# Side-chain recognition between a minibinder and a cyclophilin-like domain

The target is a cyclophilin-like domain-containing protein from Enterobacterales.

Target sequence: MKYLLTSLLWVCAFASHADTTLRKDNVMKARMIINGQPFEVRIHDNPAAKSFVNMLPLQLEMTELNGNEKFAELPHRLPSSPVRPGTLHAGDLMLYGTQTLVLFYASFDSSYRYTPIGNVVNPGTLPAMGDTDKIEVEFSRQ

Starting minibinder sequence: SNELSEEGLELKFEMLMFNMLDDLAEALEEGGGNLSPEAQEKIADYMRQYAETERRIAEVRRRAAQ

The predicted pose of the binder on its target:
Amino acid sequence: MKYLLTSLLWVCAFASHADTTLRKDNVMKARMIINGQPFEVRIHDNPAAKSFVNMLPLQLEMTELNGNEKFAELPHRLPSSPVRPGTLHAGDLMLYGTQTLVLFYASFDSSYRYTPIGNVVNPGTLPAMGDTDKIEVEFSRQ
Amino acid sequence: SNELSEEGLELKFEMLMFNMLDDLAEALEEGGGNLSPEAQEKIADYMRQYAETERRIAEVRRRAAQ
Repeated sequence: MKYLLTSLLWVCAFASHADTTLRKDNVMKARMIINGQPFEVRIHDNPAAKSFVNMLPLQLEMTELNGNEKFAELPHRLPSSPVRPGTLHAGDLMLYGTQTLVLFYASFDSSYRYTPIGNVVNPGTLPAMGDTDKIEVEFSRQ
Repeated sequence: SNELSEEGLELKFEMLMFNMLDDLAEALEEGGGNLSPEAQEKIADYMRQYAETERRIAEVRRRAAQ
């Protein structure tokens, strides 16, 4: 705990190397169902995203946060590797901390750190969710 | 419901606290121990949101205890 400042200096070095993102289409996909409407989710090629897929199927009650995202606690911790995305986009599926799954349904700038899990294909088709506190979401393998 | 759950408010509280601390540390390091006026306003905004979230958590807990 006393070495937080030392860790911050190393973060700068890692940030320059973390500039490399997944560039190739990953065929790993998941199905997300909200109110009976199916969505396709592209799953990133990283340890957290792979571990997320391995725990499917899941039925989650996701709770509103900030009018632009829903969250739920996962049944197990995932191997996190947080980055600052800078801008979050509707359809982004992220891990906050090690166990909180977050689905974004709006686009906005953020300084918060997340581990990327995936992104919804055709996010413009997501239902309006800002007036609903909780939604039932199913995730399954395709 | 129009109200955030206790769970949602608690997560928001945690995120505000840690993000504020991270941004403050970064701003002090960049400014050689001094905060720019822009950084000062950013921290003040975090503090206002933090206090409001704390009040909302207390209210939700008070209602739940009735």

All structures and binding effects described here are computed predictions, and none has been measured.

## The binder's N-terminus and the hydrophobic patch

S1E is predicted to be tolerated, ranking level with the starting design, which remains the reference (the best design so far). The binder's S1 only grazes target D131 and D133, and glutamate finds no steady partner. A hydrogen bond from binder N19 to target S111 also disappears, at no evident cost.

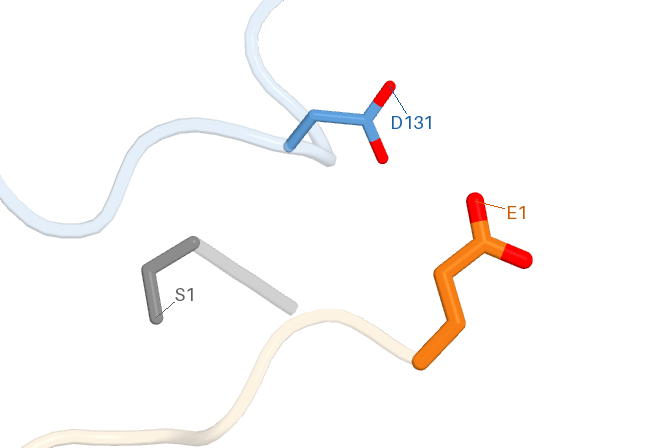
S1E near target D131, with the old binder laid onto the new pose, the old side chain in gray, the new one in orange and target residues in blue. The close-ups each come from a single predicted structure, whose polar contacts are dashed; a bond that most other predictions lack is treated as absent in the text.

M15F, in the binder's first helix, is predicted to be damaging. Methionine lies against target Y96, Y112 and Y114, whereas the phenylalanine variant cannot be placed with confidence. A flexible chain may settle among these tyrosines more readily than a rigid ring.

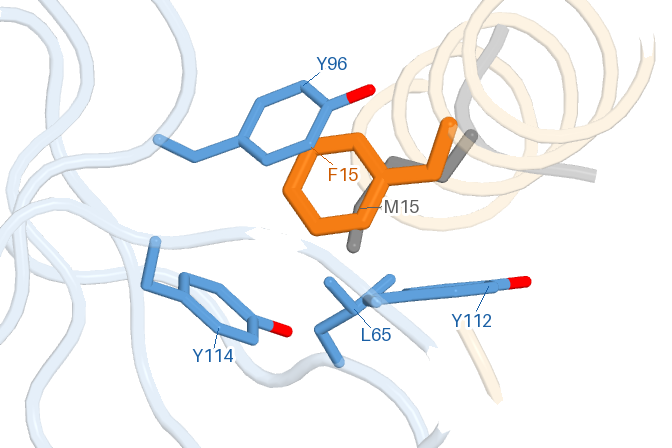
M15F beside target L65, Y96, Y112 and Y114.

For L11Y, one helical turn earlier, the predicted effect is damaging. Leucine fits against target L65, F71 and Y96, and with tyrosine the binding mode becomes uncertain. The larger ring and its polar hydroxyl probably suit this hydrophobic site poorly.

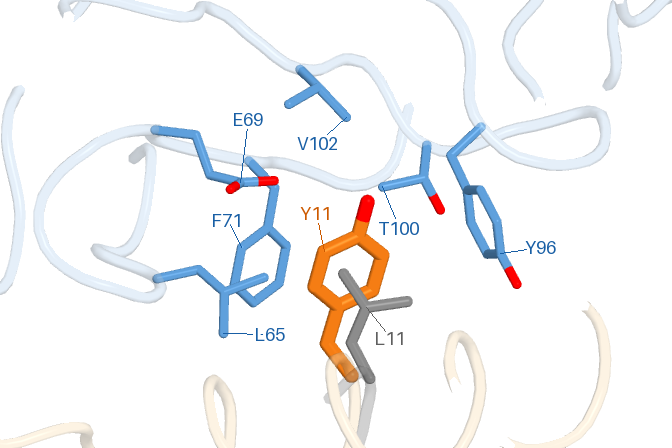
L11Y among target L65, E69, F71, Y96, T100 and V102.

K12L/M15F is predicted to be damaging. Leucine cannot make the hydrogen bond that binder K12 offers target N66, and no reliable complex emerges. Since M15F is unfavorable by itself, the effect of K12L remains unknown.

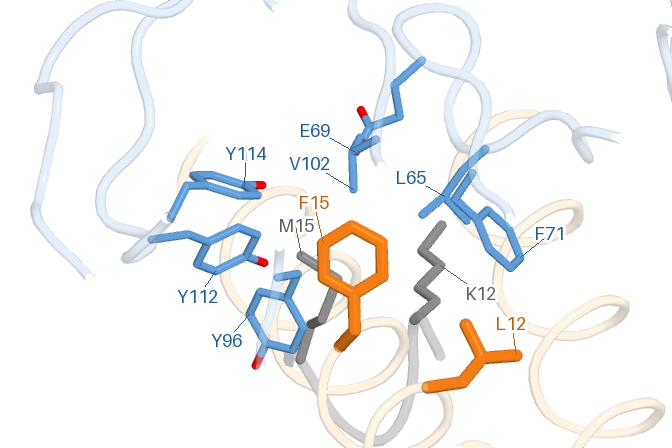
K12L/M15F with surrounding target residues, including L65, Y96, Y112 and Y114.

The prediction for M15L is damaging. Methionine's contacts with the target tyrosines give way to an uncertain placement, although leucine is also hydrophobic. Together with M15F, this suggests that the site selects for a slender, unbranched shape.

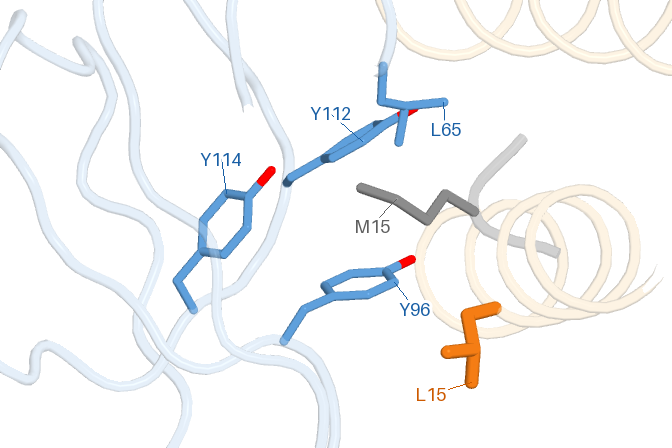
M15L beside target L65, Y96, Y112 and Y114.

## The flanks of the first helix

D23H/E26Y, toward the end of the first helix, is predicted to be damaging. Both original acids form salt bridges with target R84, and the variant has no dependable binding geometry. Losing both negative charges is a plausible cause, though the added rings could also interfere.

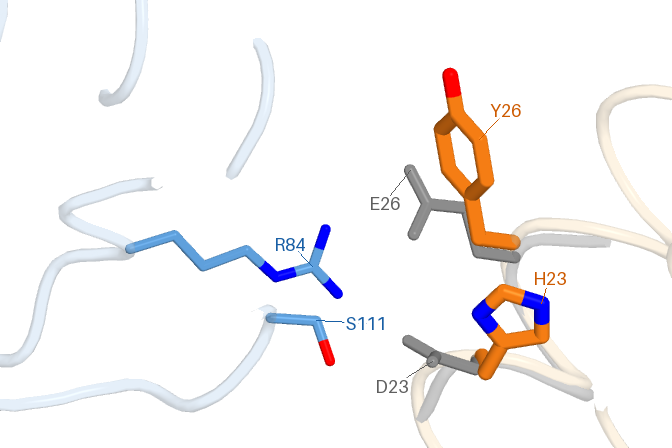
D23H/E26Y near target R84 and S111, with the variant laid onto the earlier design's pose.

L4V/N19T is predicted to be neutral and is not carried forward. In the binder's opening loop, residue 4 shifts its packing from target E64 to L65. Threonine at helix position 19 keeps the contact with target Y112 but loses the hydrogen bond to S111, which again appears dispensable.

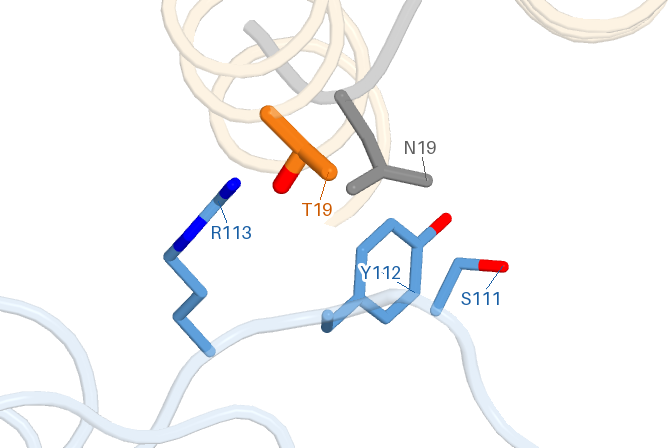
N19T beside target S111, Y112 and R113.

With E7R/D23G, the predicted outcome is tolerance, and the reference stays. Residue 7 still rests on target F71 but trades its salt bridge with K134 for one with E73. Glycine gives up the bridge to target R84, which binder D22 takes over, while binder L11 and N19 gain packing on target T100 and S111, respectively. These exchanges may offset the losses.

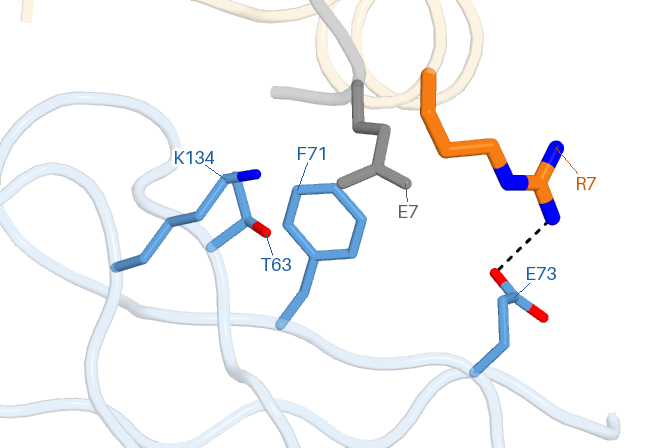
E7R among target T63, F71, E73 and K134.

E6D, early in the first helix, leaves predicted binding essentially unchanged and is not retained. Neither acid makes lasting contact with the target. Target R113 gains a hydrogen bond with binder N19 and a salt bridge with binder D23, without apparent benefit.

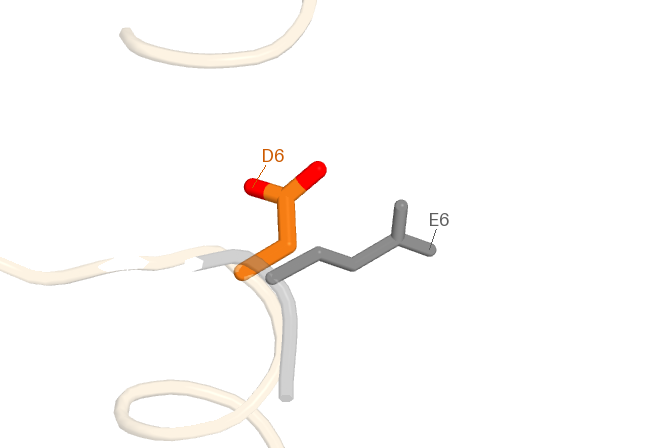
E6D, with no target residue close enough to be drawn.

## Around target Y96 and S111

E3N/F18E is predicted to be strongly advantageous and becomes the reference. In the first helix, F18 only brushes target Y96, whereas E18 forms a hydrogen bond with it. In the loop, N3 loses the marginal contact that E3 has with target D133.

Neighboring binder residues adjust: M15 reaches target L65, N19 switches its hydrogen bond from target S111 to Y96, D23 gains a salt bridge with target R113, and L11 leaves Y96. Polar partners for the tyrosine's hydroxyl offer a likely explanation for the gain, but neither mutation is tested alone.

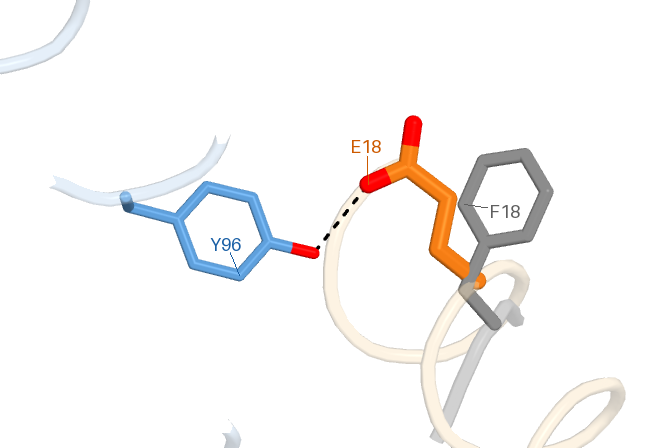
F18E beside target Y96.

In the binder's second helix, K42T/Y46N is predicted to be damaging. Y46 hydrogen-bonds to target S111 and leans on Y112, while K42 scarcely reaches S111. Neither shorter replacement holds a contact, and new packing of binder L4 against target L65 does not compensate. The lost tyrosine is the likelier cause, although the pair does not isolate it.

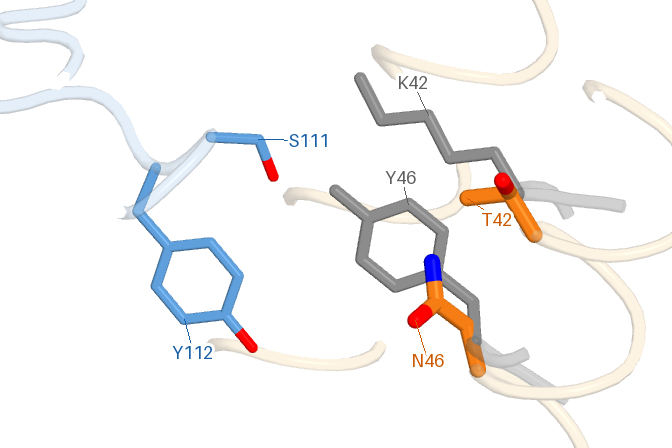
K42T/Y46N near target S111 and Y112.

## The opening loop and target R113

S1L is predicted to be tolerated, leaving the reference in place. Serine, which now skims target G67, gives way to a leucine lying against target E64, and binder S5 gains a hydrogen bond to target D133. As with S1E, the chain's tip seems to have little influence.

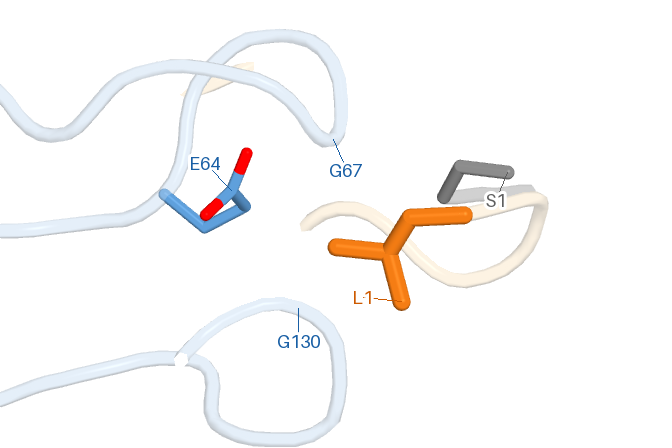
S1L near target E64, G67 and G130.

D22L, in the first helix, is predicted to be advantageous and joins the reference. Both aspartate and leucine lie against target R113, and binder D23 gains a hydrogen bond to target S111. Arginine has a hydrocarbon stem as well as a charged tip, so leucine may suit the stem while D23 pairs with the charge.

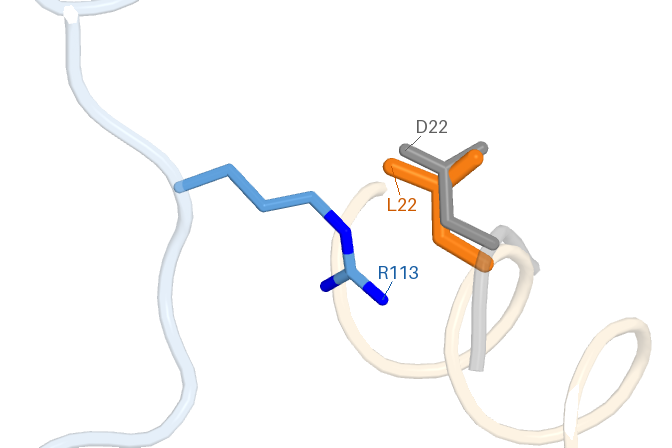
D22L beside target R113.

The predicted effect of N3D is neutral, so asparagine stays. In the current reference, binder N3 touches target D131 and hydrogen-bonds to its backbone. Aspartate keeps neither interaction, suggesting that these loop contacts contribute little.

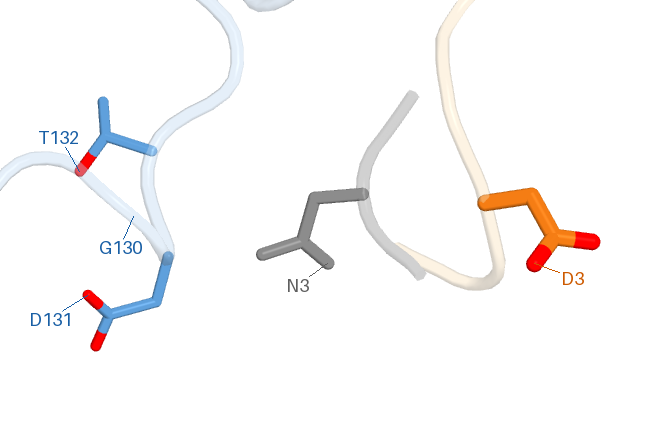
N3D near target G130, D131 and T132.

L4M is predicted to be advantageous and is carried forward. Methionine meets the same target residues as leucine, E64 and L65. Elsewhere, binder E7 gains packing against target T63, while binder K12 loses its packing against target N66. The longer, more flexible chain may fit this strand better, though the contacts alone do not explain the gain.

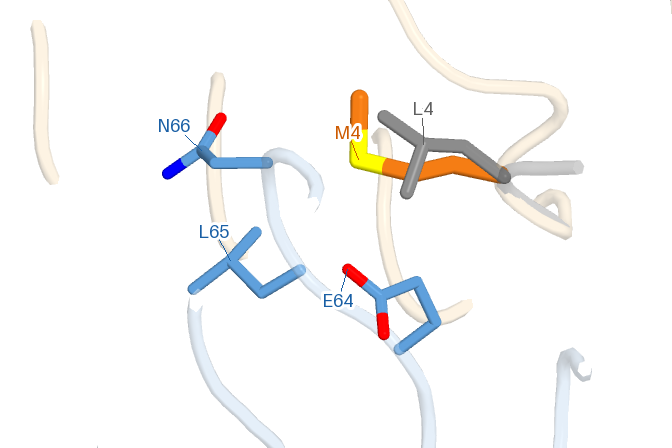
L4M beside target E64, L65 and N66.

## The middle of the first helix

K12Y/L22Y is predicted to be damaging. Y12 lies against target L65 and N66 but lacks lysine's hydrogen bond to N66, while Y22 stays on target R113. Binder M4 loses its contact with target E64, D23 its hydrogen bond to target S111, and Y46 its packing on target Y112. The added bulk may unsettle the wider interface, but neither mutation can be singled out.

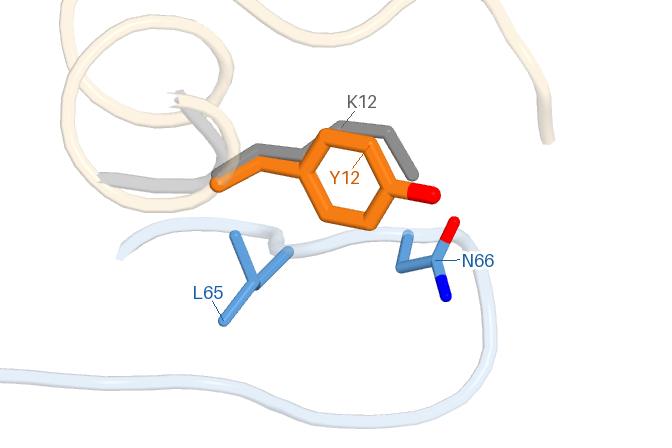
K12Y beside target L65 and N66.

For N19R, the prediction is strongly damaging. Asparagine now hydrogen-bonds to target Y96 and R113 while resting on Y112, and the arginine variant has no well-defined placement. A long cation probably crowds this site and may repel R113.

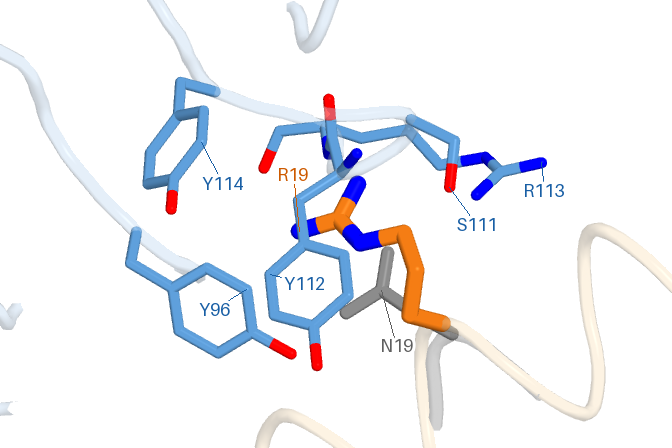
N19R among target Y96, S111, Y112, R113 and Y114, with the variant laid onto the earlier design's pose.

N19D is predicted to be strongly damaging. Aspartate keeps the contacts with target Y96 and Y112, hydrogen-bonds to the R113 backbone and even forms a salt bridge with that arginine. Farther away, binder M4, S5 and M15 lose their contacts with target E64, D133 and L65, respectively. The local contacts do not explain the penalty, which may reflect these distant losses or the cost of burying a charge next to binder E18.

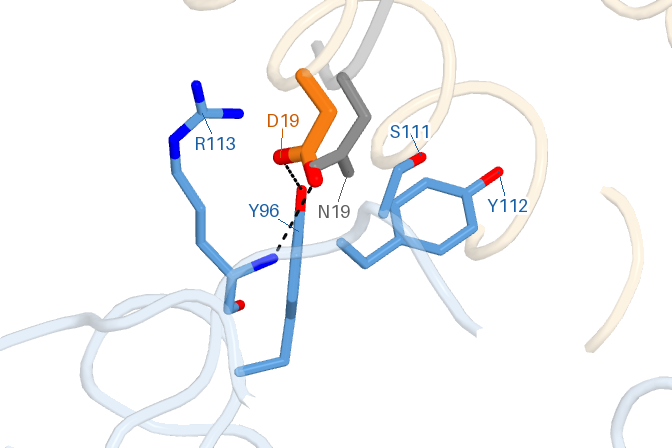
N19D beside target Y96, S111, Y112 and R113.

## The whole interface

The best design carries E3N/L4M/F18E/D22L. Its interface is modelled with confidence, and its predicted binding is far better than that of the starting design.

Final sequence: SNNMSEEGLELKFEMLMENMLLDLAEALEEGGGNLSPEAQEKIADYMRQYAETERRIAEVRRRAAQ

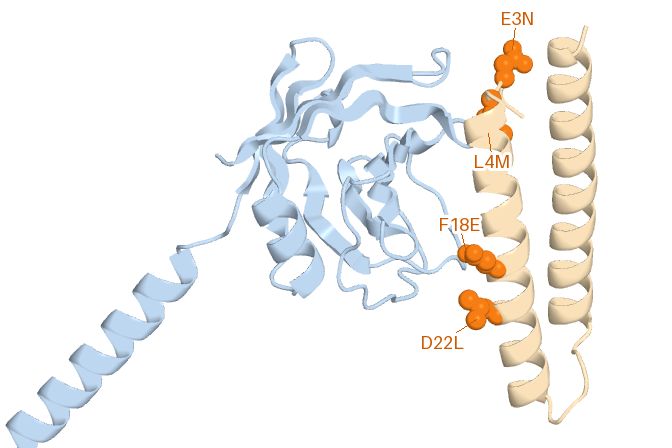
The final complex, with the target in pale blue, the binder in pale orange and side chains that differ from the start as orange spheres.

The predictions favor a hydrophobic core of particular shapes: leucine at binder position 11 against target L65 and F71, and methionine at 15 among target Y96, Y112 and Y114. On either side, they prefer methionine at 4 along target E64 and L65, and leucine at 22 against target R113.

Around target Y96, the favored arrangement is polar, with glutamate at binder position 18 (tested only alongside E3N) and a small, neutral residue at 19. Asparagine fills that role, while threonine is tolerated alongside L4V in the starting design. The predictions also favor keeping acidic character at 23 or 26 opposite target R84, and probably tyrosine at 46 against target S111 and Y112. Binder positions 1, 3, 6 and 7 appear more permissive.

The changes to avoid, according to the predictions, are tyrosine at 11, phenylalanine or leucine at 15, and a charge of either sign at 19, along with the pairs D23H/E26Y, K42T/Y46N and K12Y/L22Y.